# Antibody variants against a bacterial XRE-family regulator

The target was a bacterial DNA-binding transcriptional regulator of the XRE family.

Target sequence: MAVSYNKLWKLLIDRNMNKTQLCEKAKISTNAMARLGRNEDVRVEVLTKICVELGCTMDEIMEIIPNQ

Starting antibody Fv, numbered sequentially along each chain: VH: EVQLQQSGPELVKPGASVKMSCKASGYSLFKSVMHWVKQKPGQGLEWIGYILIFIDQTKYNEKFKGKATLTSDKSSSTAYMELSSLTSEDSAVYYCARGSYMQYWGQGTLVTVSA VL: DIVMTQSPATLSVTPGDRVSLSCRASQSIGNSLHWYRQKSHESPRLLIKYATKLESGIPSRFSGSGSGSDFTLSINSVEPEDVGVYYCQNQYSTPWTFGSGTKLEIK

This is the structural model for those sequences.
Amino acid sequence: MAVSYNKLWKLLIDRNMNKTQLCEKAKISTNAMARLGRNEDVRVEVLTKICVELGCTMDEIMEIIPNQ
Amino acid sequence: EVQLQQSGPELVKPGASVKMSCKASGYSLFKSVMHWVKQKPGQGLEWIGYILIFIDQTKYNEKFKGKATLTSDKSSSTAYMELSSLTSEDSAVYYCARGSYMQYWGQGTLVTVSA
Amino acid sequence: DIVMTQSPATLSVTPGDRVSLSCRASQSIGNSLHWYRQKSHESPRLLIKYATKLESGIPSRFSGSGSGSDFTLSINSVEPEDVGVYYCQNQYSTPWTFGSGTKLEIK
């Protein structure tokens, strides 16, 4: 099982928002953002802060990749 | 086919409170963003706020803080909005709308505030 | 708050006309702009998301263009069923403000 955040990057493009702006607005650390960029695990709190800031669901920012 | 069924019209007195409901069918609200929108008769649309039901978190238009309270009941797939200290300015149709860009709308709940 | 300014307030047209509805944001909002239509006595319906993306089930005569602060909804051949009020909405930052609407009428 692996995680992909490709949906998040597409959503940021649609919102004209870069990773730095997301960190600032959603109050997440640059270390957490770097992990997201590498498709690594993050605390669920990181994902929920992003969803609250963007007004979206987990399904809209991530997906689980089977048998990775 | 997601359907949002809102509670029926309300006739209320100034100073009272009203709580309206928005029940989802066909999909669980657990994975949903639910928005609430006000429309005064013959006027435009005004966003009140949303609730992220899966984490029970809300975000409000500052104009409606203290006026509107958004809650949900995951077990019944129902979202709620309570309006407090009602005045004639609160007379409007109130819509619930599901999805990040409000893809699905309820039929609206008419609130009439009359002395 | 981001102010969304729509023009004209009312547009009266003949079926078959090509029409354009304008929406201007008070600051750049990238592509974070959605278009809705509200027919009389109905709930709003999403037409265009993210400025240019046609929602499933919406006729291809509808299109959206623009980015940044200036946006246009176009109907390339108006039909009688297109009567209603059209709203643009900002989704760049809360509050998710709507424009005041453009009422489309048939002459």
């Amino acid at each position: 099982m692996a995680v992909s955040y490709n949906k998040l990057w597409k959503l940021l493009i649609d919102r004209n928002m870069n990773k730095t702006q997301l960190c600032e607005k959603a109050k997440i650390s640059t270390n957490a953002m770097a992990r997201l960029g590498r498709n690594e695990d993050v605390r669920v709190e990181v994902l929920t802060k992003i969803c609250v800031e963007l007004g979206c669901t987990m399904d809209e920012i991530m997906e689980i990749i089977p048998n990775q | 086919e997601v359907q949002l069924q809102q509670s029926g019209p309300e006739l209320v007195k100034p100073g009272a409170s009203v709580k309206m409901s928005c029940k989802a069918s066909g999909y669980s609200l657990f994975k949903s963003v639910m928005h609430w929108v006000k429309q005064k008769p013959g006027q435009g649309l005004e966003w009140i706020g949303y609730i992220l039901i899966f984490i029970d978190q809300t975000k409000y238009n500052e104009k409606f803080k203290g006026k509107a309270t958004l809650t949900s009941d995951k077990s019944s797939s129902t979202a709620y909005m309570e309006l407090s200290s009602l005045t004639s300015e609160d007379s409007a149709v109130y819509y619930c709308a599901r999805g990040s860009y409000m893809q699905y709308w309820g039929q609206g709940t008419l609130v009439t505030v009359s002395a | 708050d981001i102010v969304m300014t729509q023009s004209p307030a009312t547009l009266s047209v003949t079926p078959g006309d090509r029409v354009s509805l304008s929406c201007r944001a008070s600051q750049s909002i990238g592509n974070s702009l959605h278009w809705y239509r509200q027919k009389s006595h109905e709930s709003p319906r999403l037409l265009i998301k993210y400025a240019t993306k046609l929602e499933s089930g919406i006729p291809s005569r509808f299109s959206g263009s623009g980015s940044g602060s200036d946006f246009t909804l176009s109907i390339n051949s108006v039909e009688p069923e297109d009567v209603g009020v059209y709203y643009c909405q900002n989704q760049y930052s809360t509050p998710w403000t709507f424009g005041s609407g453009t009422k489309l009428e048939i002459k």

Every structure and binding effect described here was predicted by computation, not measured.

## The light-chain loops and their neighbours

The first mutant was heavy Y50→W/heavy S100→N/light S28→R. The starting design had no reliable placement on the target, so the old residues had no assignable contacts. The changes weakened predicted binding. The mutant could not be placed either, leaving the decline unexplained, and the start remained the parent, the best design so far.

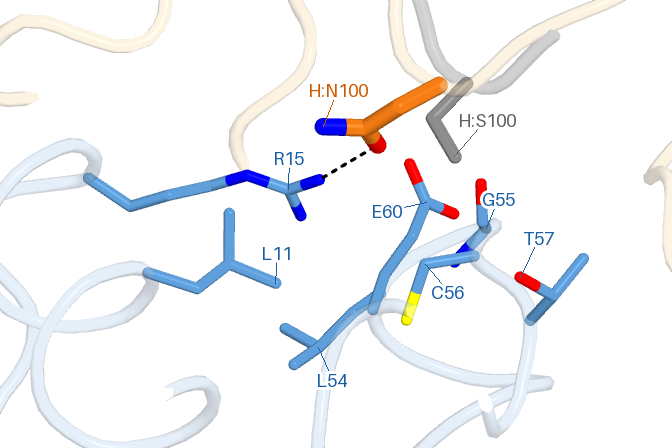
Heavy S100→N near target R15, C56 and E60, with the old side chain gray, the new one orange and target residues blue. Here and below, any dashes link polar atoms that lie close in one sampled model; the discussion ignores those that don't recur across predictions.

Light Y92→S replaced a CDR-L3 tyrosine whose contacts were likewise unknown. The computed verdict was improved binding, and the mutant became the parent. A defined complex emerged, with light S92 hydrogen-bonded to the backbone of target R15. The shorter side chain probably let the loop approach where a ring could not fit.

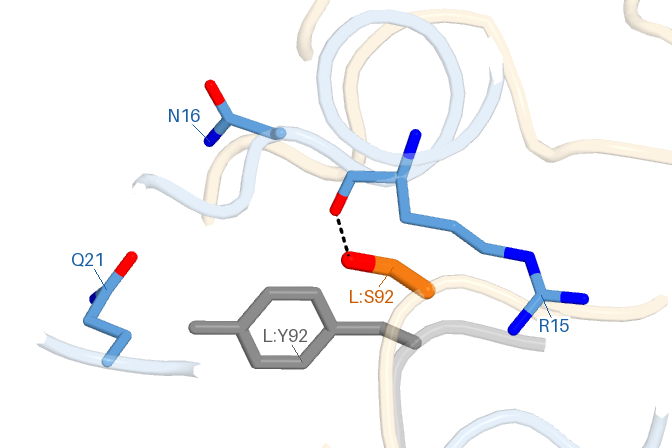
Light Y92→S beside target R15, N16 and Q21.

Light N31→D/Q91→W altered an asparagine that shared a backbone hydrogen bond with target D14, and a glutamine that lay against target R15 and bonded to it through its own backbone. For this pair, predicted binding got worse, and the parent stayed. Light W91 still met target R15, but both hydrogen bonds vanished and light W96 left target L54 and G55. Repulsion between the aspartates or crowding by the new tryptophan could have been responsible.

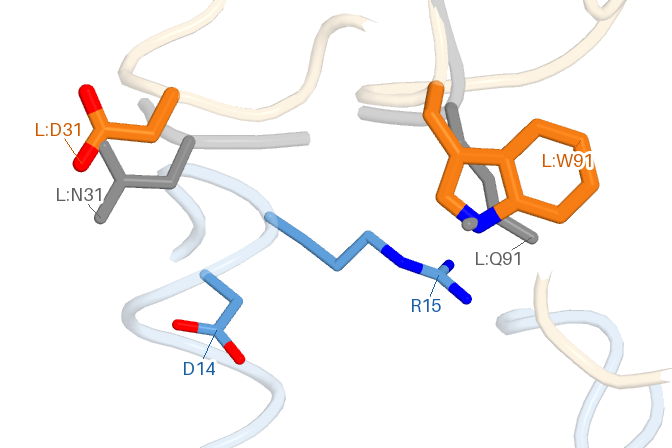
Light N31→D/Q91→W with target D14 and R15.

Next came heavy T58→D/heavy S100→G/light S32→L. Heavy T58 had grazed target V52, heavy S100 had hydrogen-bonded to target E60, and light S32 had bonded to the backbone of target D14 while resting against R15. The model expected binding to fall sharply, and the changes were dropped. No dependable complex remained. Glycine removed a bonding hydroxyl, and leucine may have been too large so near the target backbone.

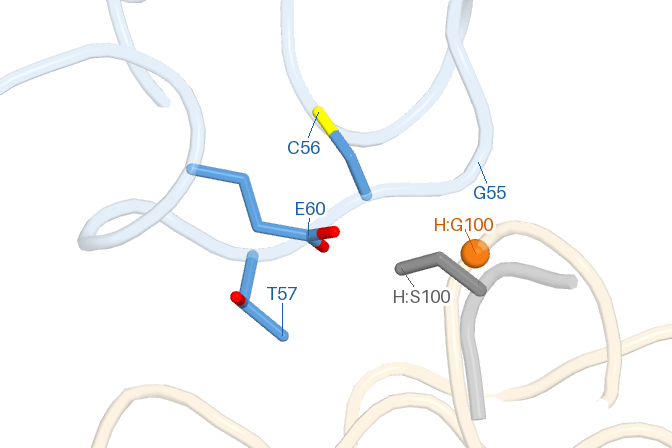
Heavy S100→G near target G55, C56, T57 and E60.

## Heavy CDR-H1 and CDR-H2

In heavy K31→N/V33→W, the old lysine had brushed target T57 and D59, and the valine had sat against target C56. The prediction gave reason to expect much weaker binding, so the parent was kept. The mutant had no settled position on the target. Tryptophan plausibly overfilled the valine's space, though its effect was not isolated.

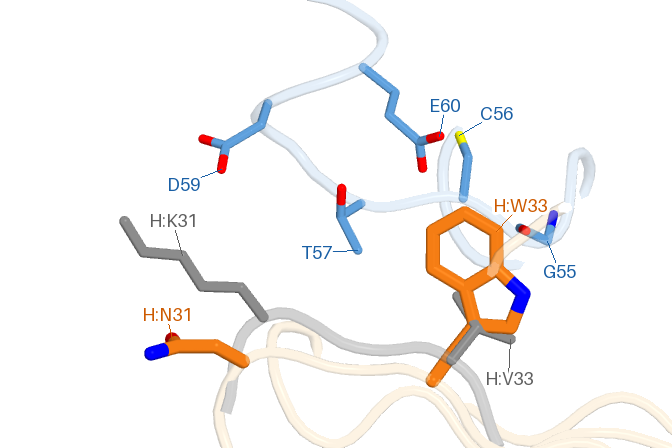
Heavy K31→N/V33→W laid onto the parent's pose, near target C56, T57 and D59.

Heavy L52→E/K59→Y replaced a leucine lying against target C51 and V52 and a lysine salt-bridged to target E53. The pair greatly weakened predicted binding and was discarded. The complex could no longer be modelled reliably. Placing a charge on a nonpolar patch and removing a salt bridge were both likely costs.

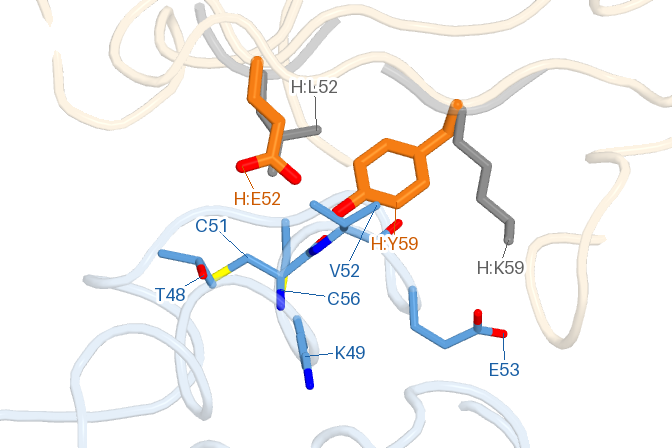
Heavy L52→E/K59→Y laid onto the parent's pose, near target C51, V52 and E53.

Heavy Y50→L/light G30→F/light Q91→I followed. Heavy Y50 had covered target G55 and hydrogen-bonded to the backbone there and at V52. Light G30 had skimmed target D14 and N16, and light Q91 had held target R15. The modelled verdict was reduced binding, and the parent stood. No clear placement emerged. Leucine could not reproduce the tyrosine's hydroxyl bonds, which may have mattered, as may either light-chain change.

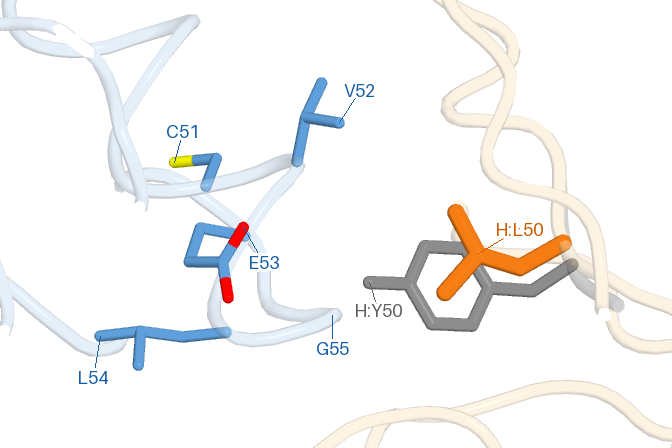
Heavy Y50→L along target C51 through G55.

## Around target D14 and R15

Light S32→N/Y50→N/S93→T changed, respectively, the serine against target D14 and R15, a tyrosine resting on D14, and a serine just reaching target K25. When it came to these changes, predicted binding got far worse, and none was kept. The antibody lost its defined position. Crowding at light 32 would fit the earlier leucine result, although losing the light Y50 ring was another possible cause.

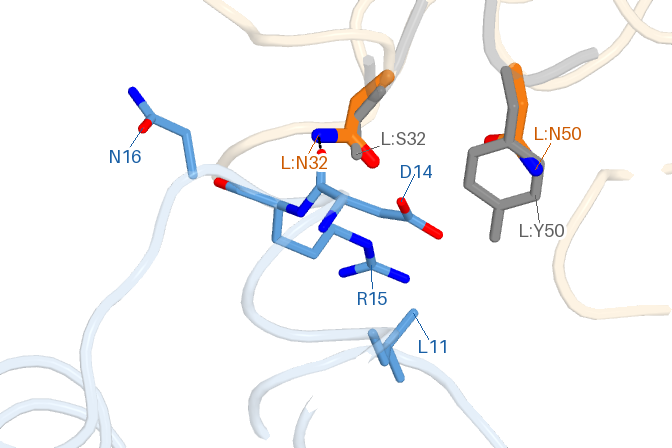
Light S32→N/Y50→N with target L11, D14, R15 and N16.

Heavy F30→Y/light S32→A/light K53→R changed the same serine beside target D14 and R15, plus two residues without lasting target contacts. The model expected binding to rise, and all three were carried forward. Light A32 lost the hydroxyl bond but retained the backbone bond to target D14 and the contact with R15. Light R53 formed a salt bridge with target D14, heavy Y30 stayed clear, and light W96 slipped off target G55. The new charge pair and a still-small residue at light 32 probably outweighed the losses.

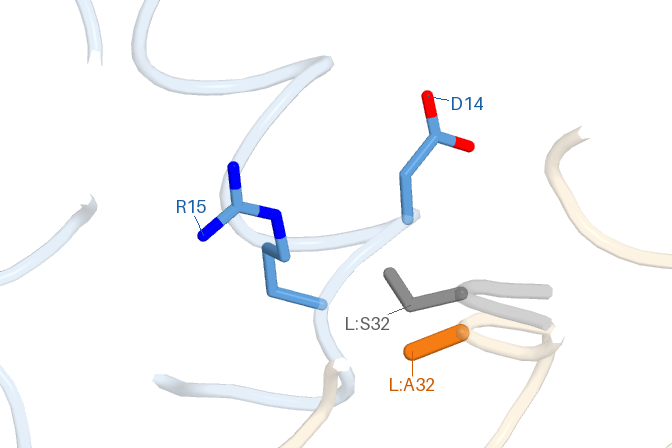
Light S32→A against target D14 and R15.

Light A32→S/Q91→H/W96→Y reverted that alanine and replaced the glutamine against target R15 and the tryptophan against target L54. There was reason to expect weaker binding, and the parent was retained. Light H91 and Y96 both hydrogen-bonded to target R15, while light S32 touched R15 but lacked the backbone bond to D14. The new bonds may have come at the price of a poorer CDR-L1 fit.

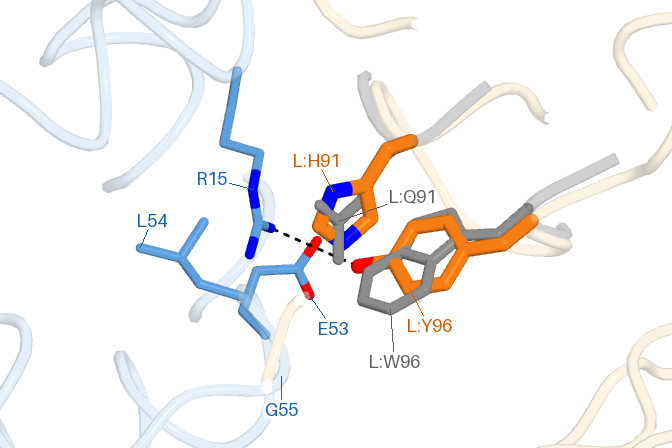
Light Q91→H/W96→Y with target R15, E53, L54 and G55.

Heavy M34→I/light N31→K replaced a methionine with no persistent target contact and an asparagine that by now only brushed target D14. The pair improved predicted binding and joined the parent. Heavy I34 stayed away from the target and light K31 still only grazed target D14, so contacts did not explain the gain. Longer-range attraction to the aspartate or better internal packing was possible.

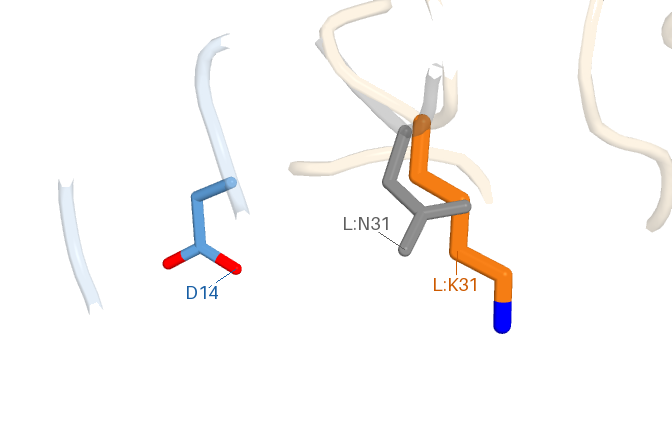
Light N31→K beside target D14.

## Target G55 and the CDR3 loops

Heavy V33→N replaced the valine nestled against target G55 and C56. The computed verdict was reduced binding, so valine stayed. The asparagine hydrogen-bonded to the backbone of target G55, but the packing disappeared and heavy Y50 lost its bond to the backbone of target E53. Together with the tryptophan mutant, this single change suggested a preference for a compact, nonpolar side chain.

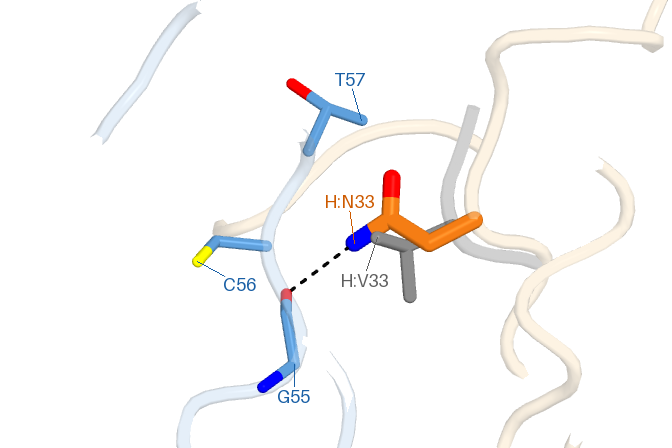
Heavy V33→N near target G55, C56 and T57.

In heavy T58→A/light Q91→F/light W96→Y, the old residues had respectively grazed target V52, leaned on target R15 and rested against target L54. Here predicted binding got better, and the mutant became the parent. Light F91 lay against target R15 and light Y96 hydrogen-bonded to it. Heavy A58 made no lasting contact, while heavy Y50 gained packing against target V52. An aromatic face and a nearby hydroxyl plausibly suited the arginine. However, light Y96 had also appeared in a losing mutant, as had other rings at light 91, so the particular combination probably mattered.

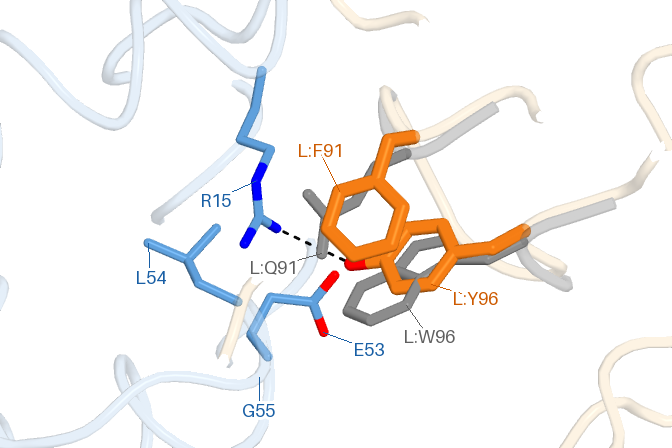
Light Q91→F/W96→Y with target R15, E53, L54 and G55.

Heavy Y101→N/light S93→T changed two residues that had no consistent target contact in this parent. The model expected binding to rise, and both were kept. Heavy N101 remained off the target, and light T93 just reached target M17 and K25. Elsewhere, heavy F54 met target T57, heavy S100 bonded to the backbone of target G55, and light Y50 settled against target R15. The benefit therefore seemed indirect, perhaps from a small shift of the loops.

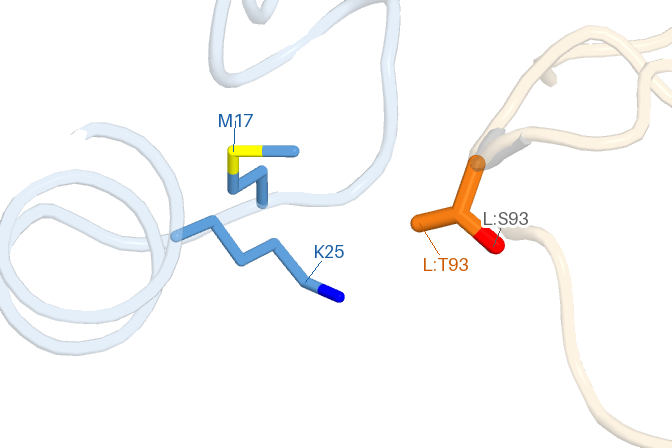
Light S93→T near target M17 and K25.

## CDR-H2, CDR-H3 and the light-chain rim

Heavy F54→S/light T93→H replaced a ring lying across target C51, T57 and M58 and the threonine skimming target M17 and K25. Binding was expected to be neither clearly stronger nor weaker, and the parent stayed. Heavy S54 lost the ring's contacts and heavy I55 left target T48, while light H93 pressed more closely on target M17 and K25. Gain and loss may have cancelled, or neither site contributed much.

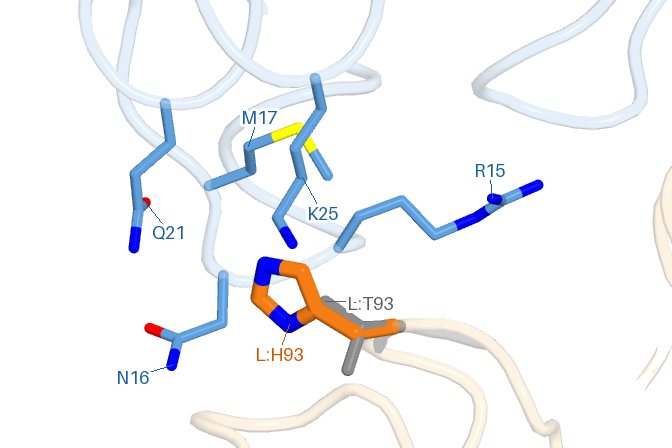
Light T93→H among target M17, Q21 and K25.

In heavy S100→R/light I29→P, the serine had touched target C56 and hydrogen-bonded to E60 and the G55 backbone, while the isoleucine had grazed target N16. The pair weakened predicted binding and was dropped. Heavy R100 lay against target L11 and E60 without a salt bridge or the serine's bonds. Light P29 still grazed target N16, but light Y50 lost its packing against target R15, and light S92 its bond to that residue. Arginine's bulk or proline's backbone constraint may have disturbed the fit.

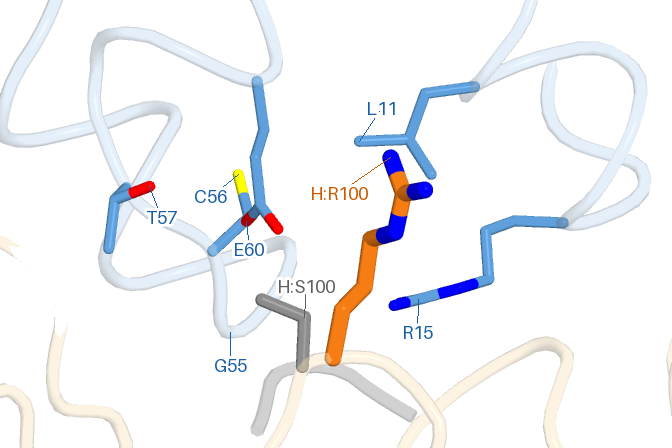
Heavy S100→R near target L11, G55, C56 and E60.

Heavy F54→L, on its own, replaced the ring against target C51, T57 and M58. The modelled verdict was essentially unchanged binding, and phenylalanine was retained. The leucine made no steady contact, and heavy I55 again left target T48. With no second change to compensate, this suggested that the ring's contacts added little.

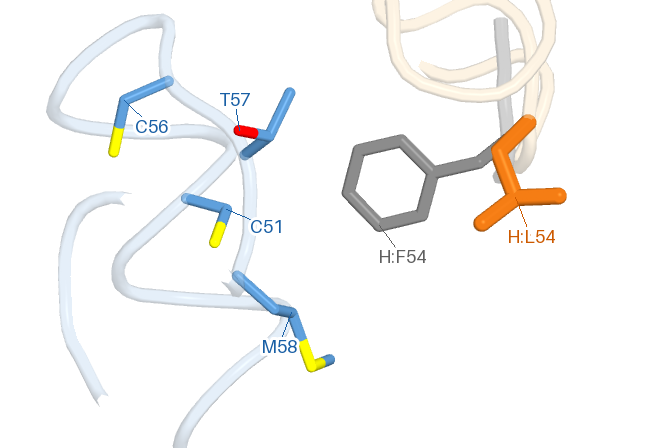
Heavy F54→L beside target C51, C56, T57 and M58.

Heavy L52→V/light G30→A shortened the leucine against target C51 and V52 and enlarged the glycine brushing target N16. As for this pair, predicted binding stayed about where it was, and the parent stood. Heavy V52 only skimmed its patch and heavy F54 left target T57, but heavy I55 reached target V52. Light A30 rested on target N16, which also gained a hydrogen bond from the light S28 backbone. Small gains and losses probably balanced.

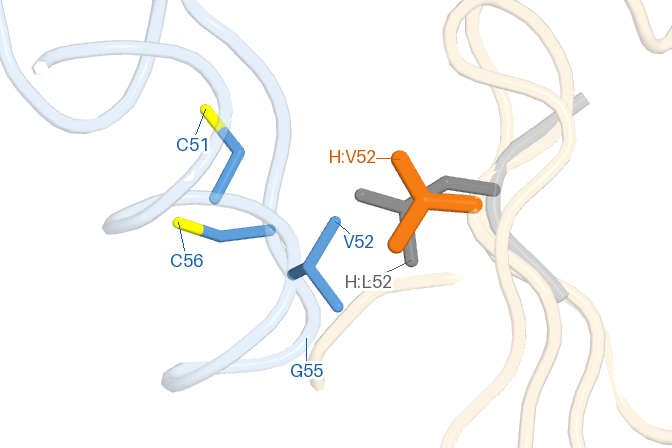
Heavy L52→V near target C51, V52, G55 and C56.

## The whole interface

The best design overall was the parent established by heavy Y101→N/light S93→T. It carried heavy F30→Y/M34→I/T58→A/Y101→N and light N31→K/S32→A/K53→R/Q91→F/Y92→S/S93→T/W96→Y. Its predicted binding was far better than the start's, and its interface was confidently modelled.

Final sequence: VH: EVQLQQSGPELVKPGASVKMSCKASGYSLYKSVIHWVKQKPGQGLEWIGYILIFIDQAKYNEKFKGKATLTSDKSSSTAYMELSSLTSEDSAVYYCARGSNMQYWGQGTLVTVSA VL: DIVMTQSPATLSVTPGDRVSLSCRASQSIGKALHWYRQKSHESPRLLIKYATRLESGIPSRFSGSGSGSDFTLSINSVEPEDVGVYYCQNFSTTPYTFGSGTKLEIK

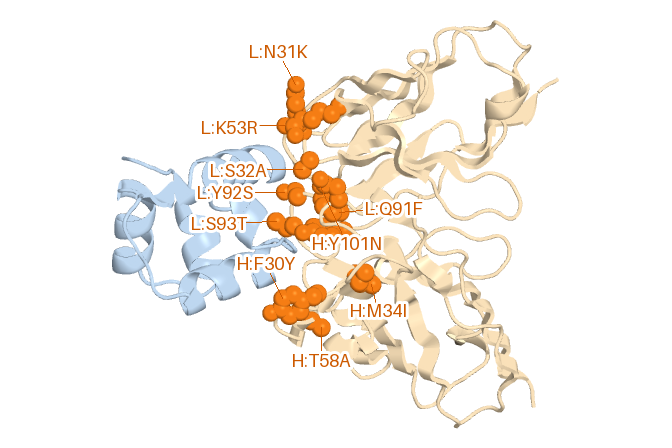
The final complex, with the target pale blue, the antibody pale orange and side chains differing from the start as orange spheres.

The predictions favored a binder that engaged two patches. Around target D14 and R15, they favored small residues near the backbone: alanine at light 32 and serine at light 92, the only gain traced to a single change. Aromatic light Y50, F91 and Y96 surrounded target R15 with packing and hydrogen bonds, while positively charged light R53 paired with target D14.

Along target C51 to E60, they favored compact, nonpolar side chains at heavy 33 and 52, a tyrosine at heavy 50 to bond with the target backbone, a lysine at heavy 59 opposite target E53, and a serine at heavy 100 to reach target G55 and E60. Heavy 54 tolerated smaller residues.

The changes to avoid, mostly inferred from combined mutants, were added bulk at light 32 or heavy 33, a polar residue at heavy 33, acids at light 31 or heavy 52, and loss of the hydroxyl at heavy 50 or 100. A new hydrogen bond was not enough to improve predicted binding in mutants where the surrounding fit suffered.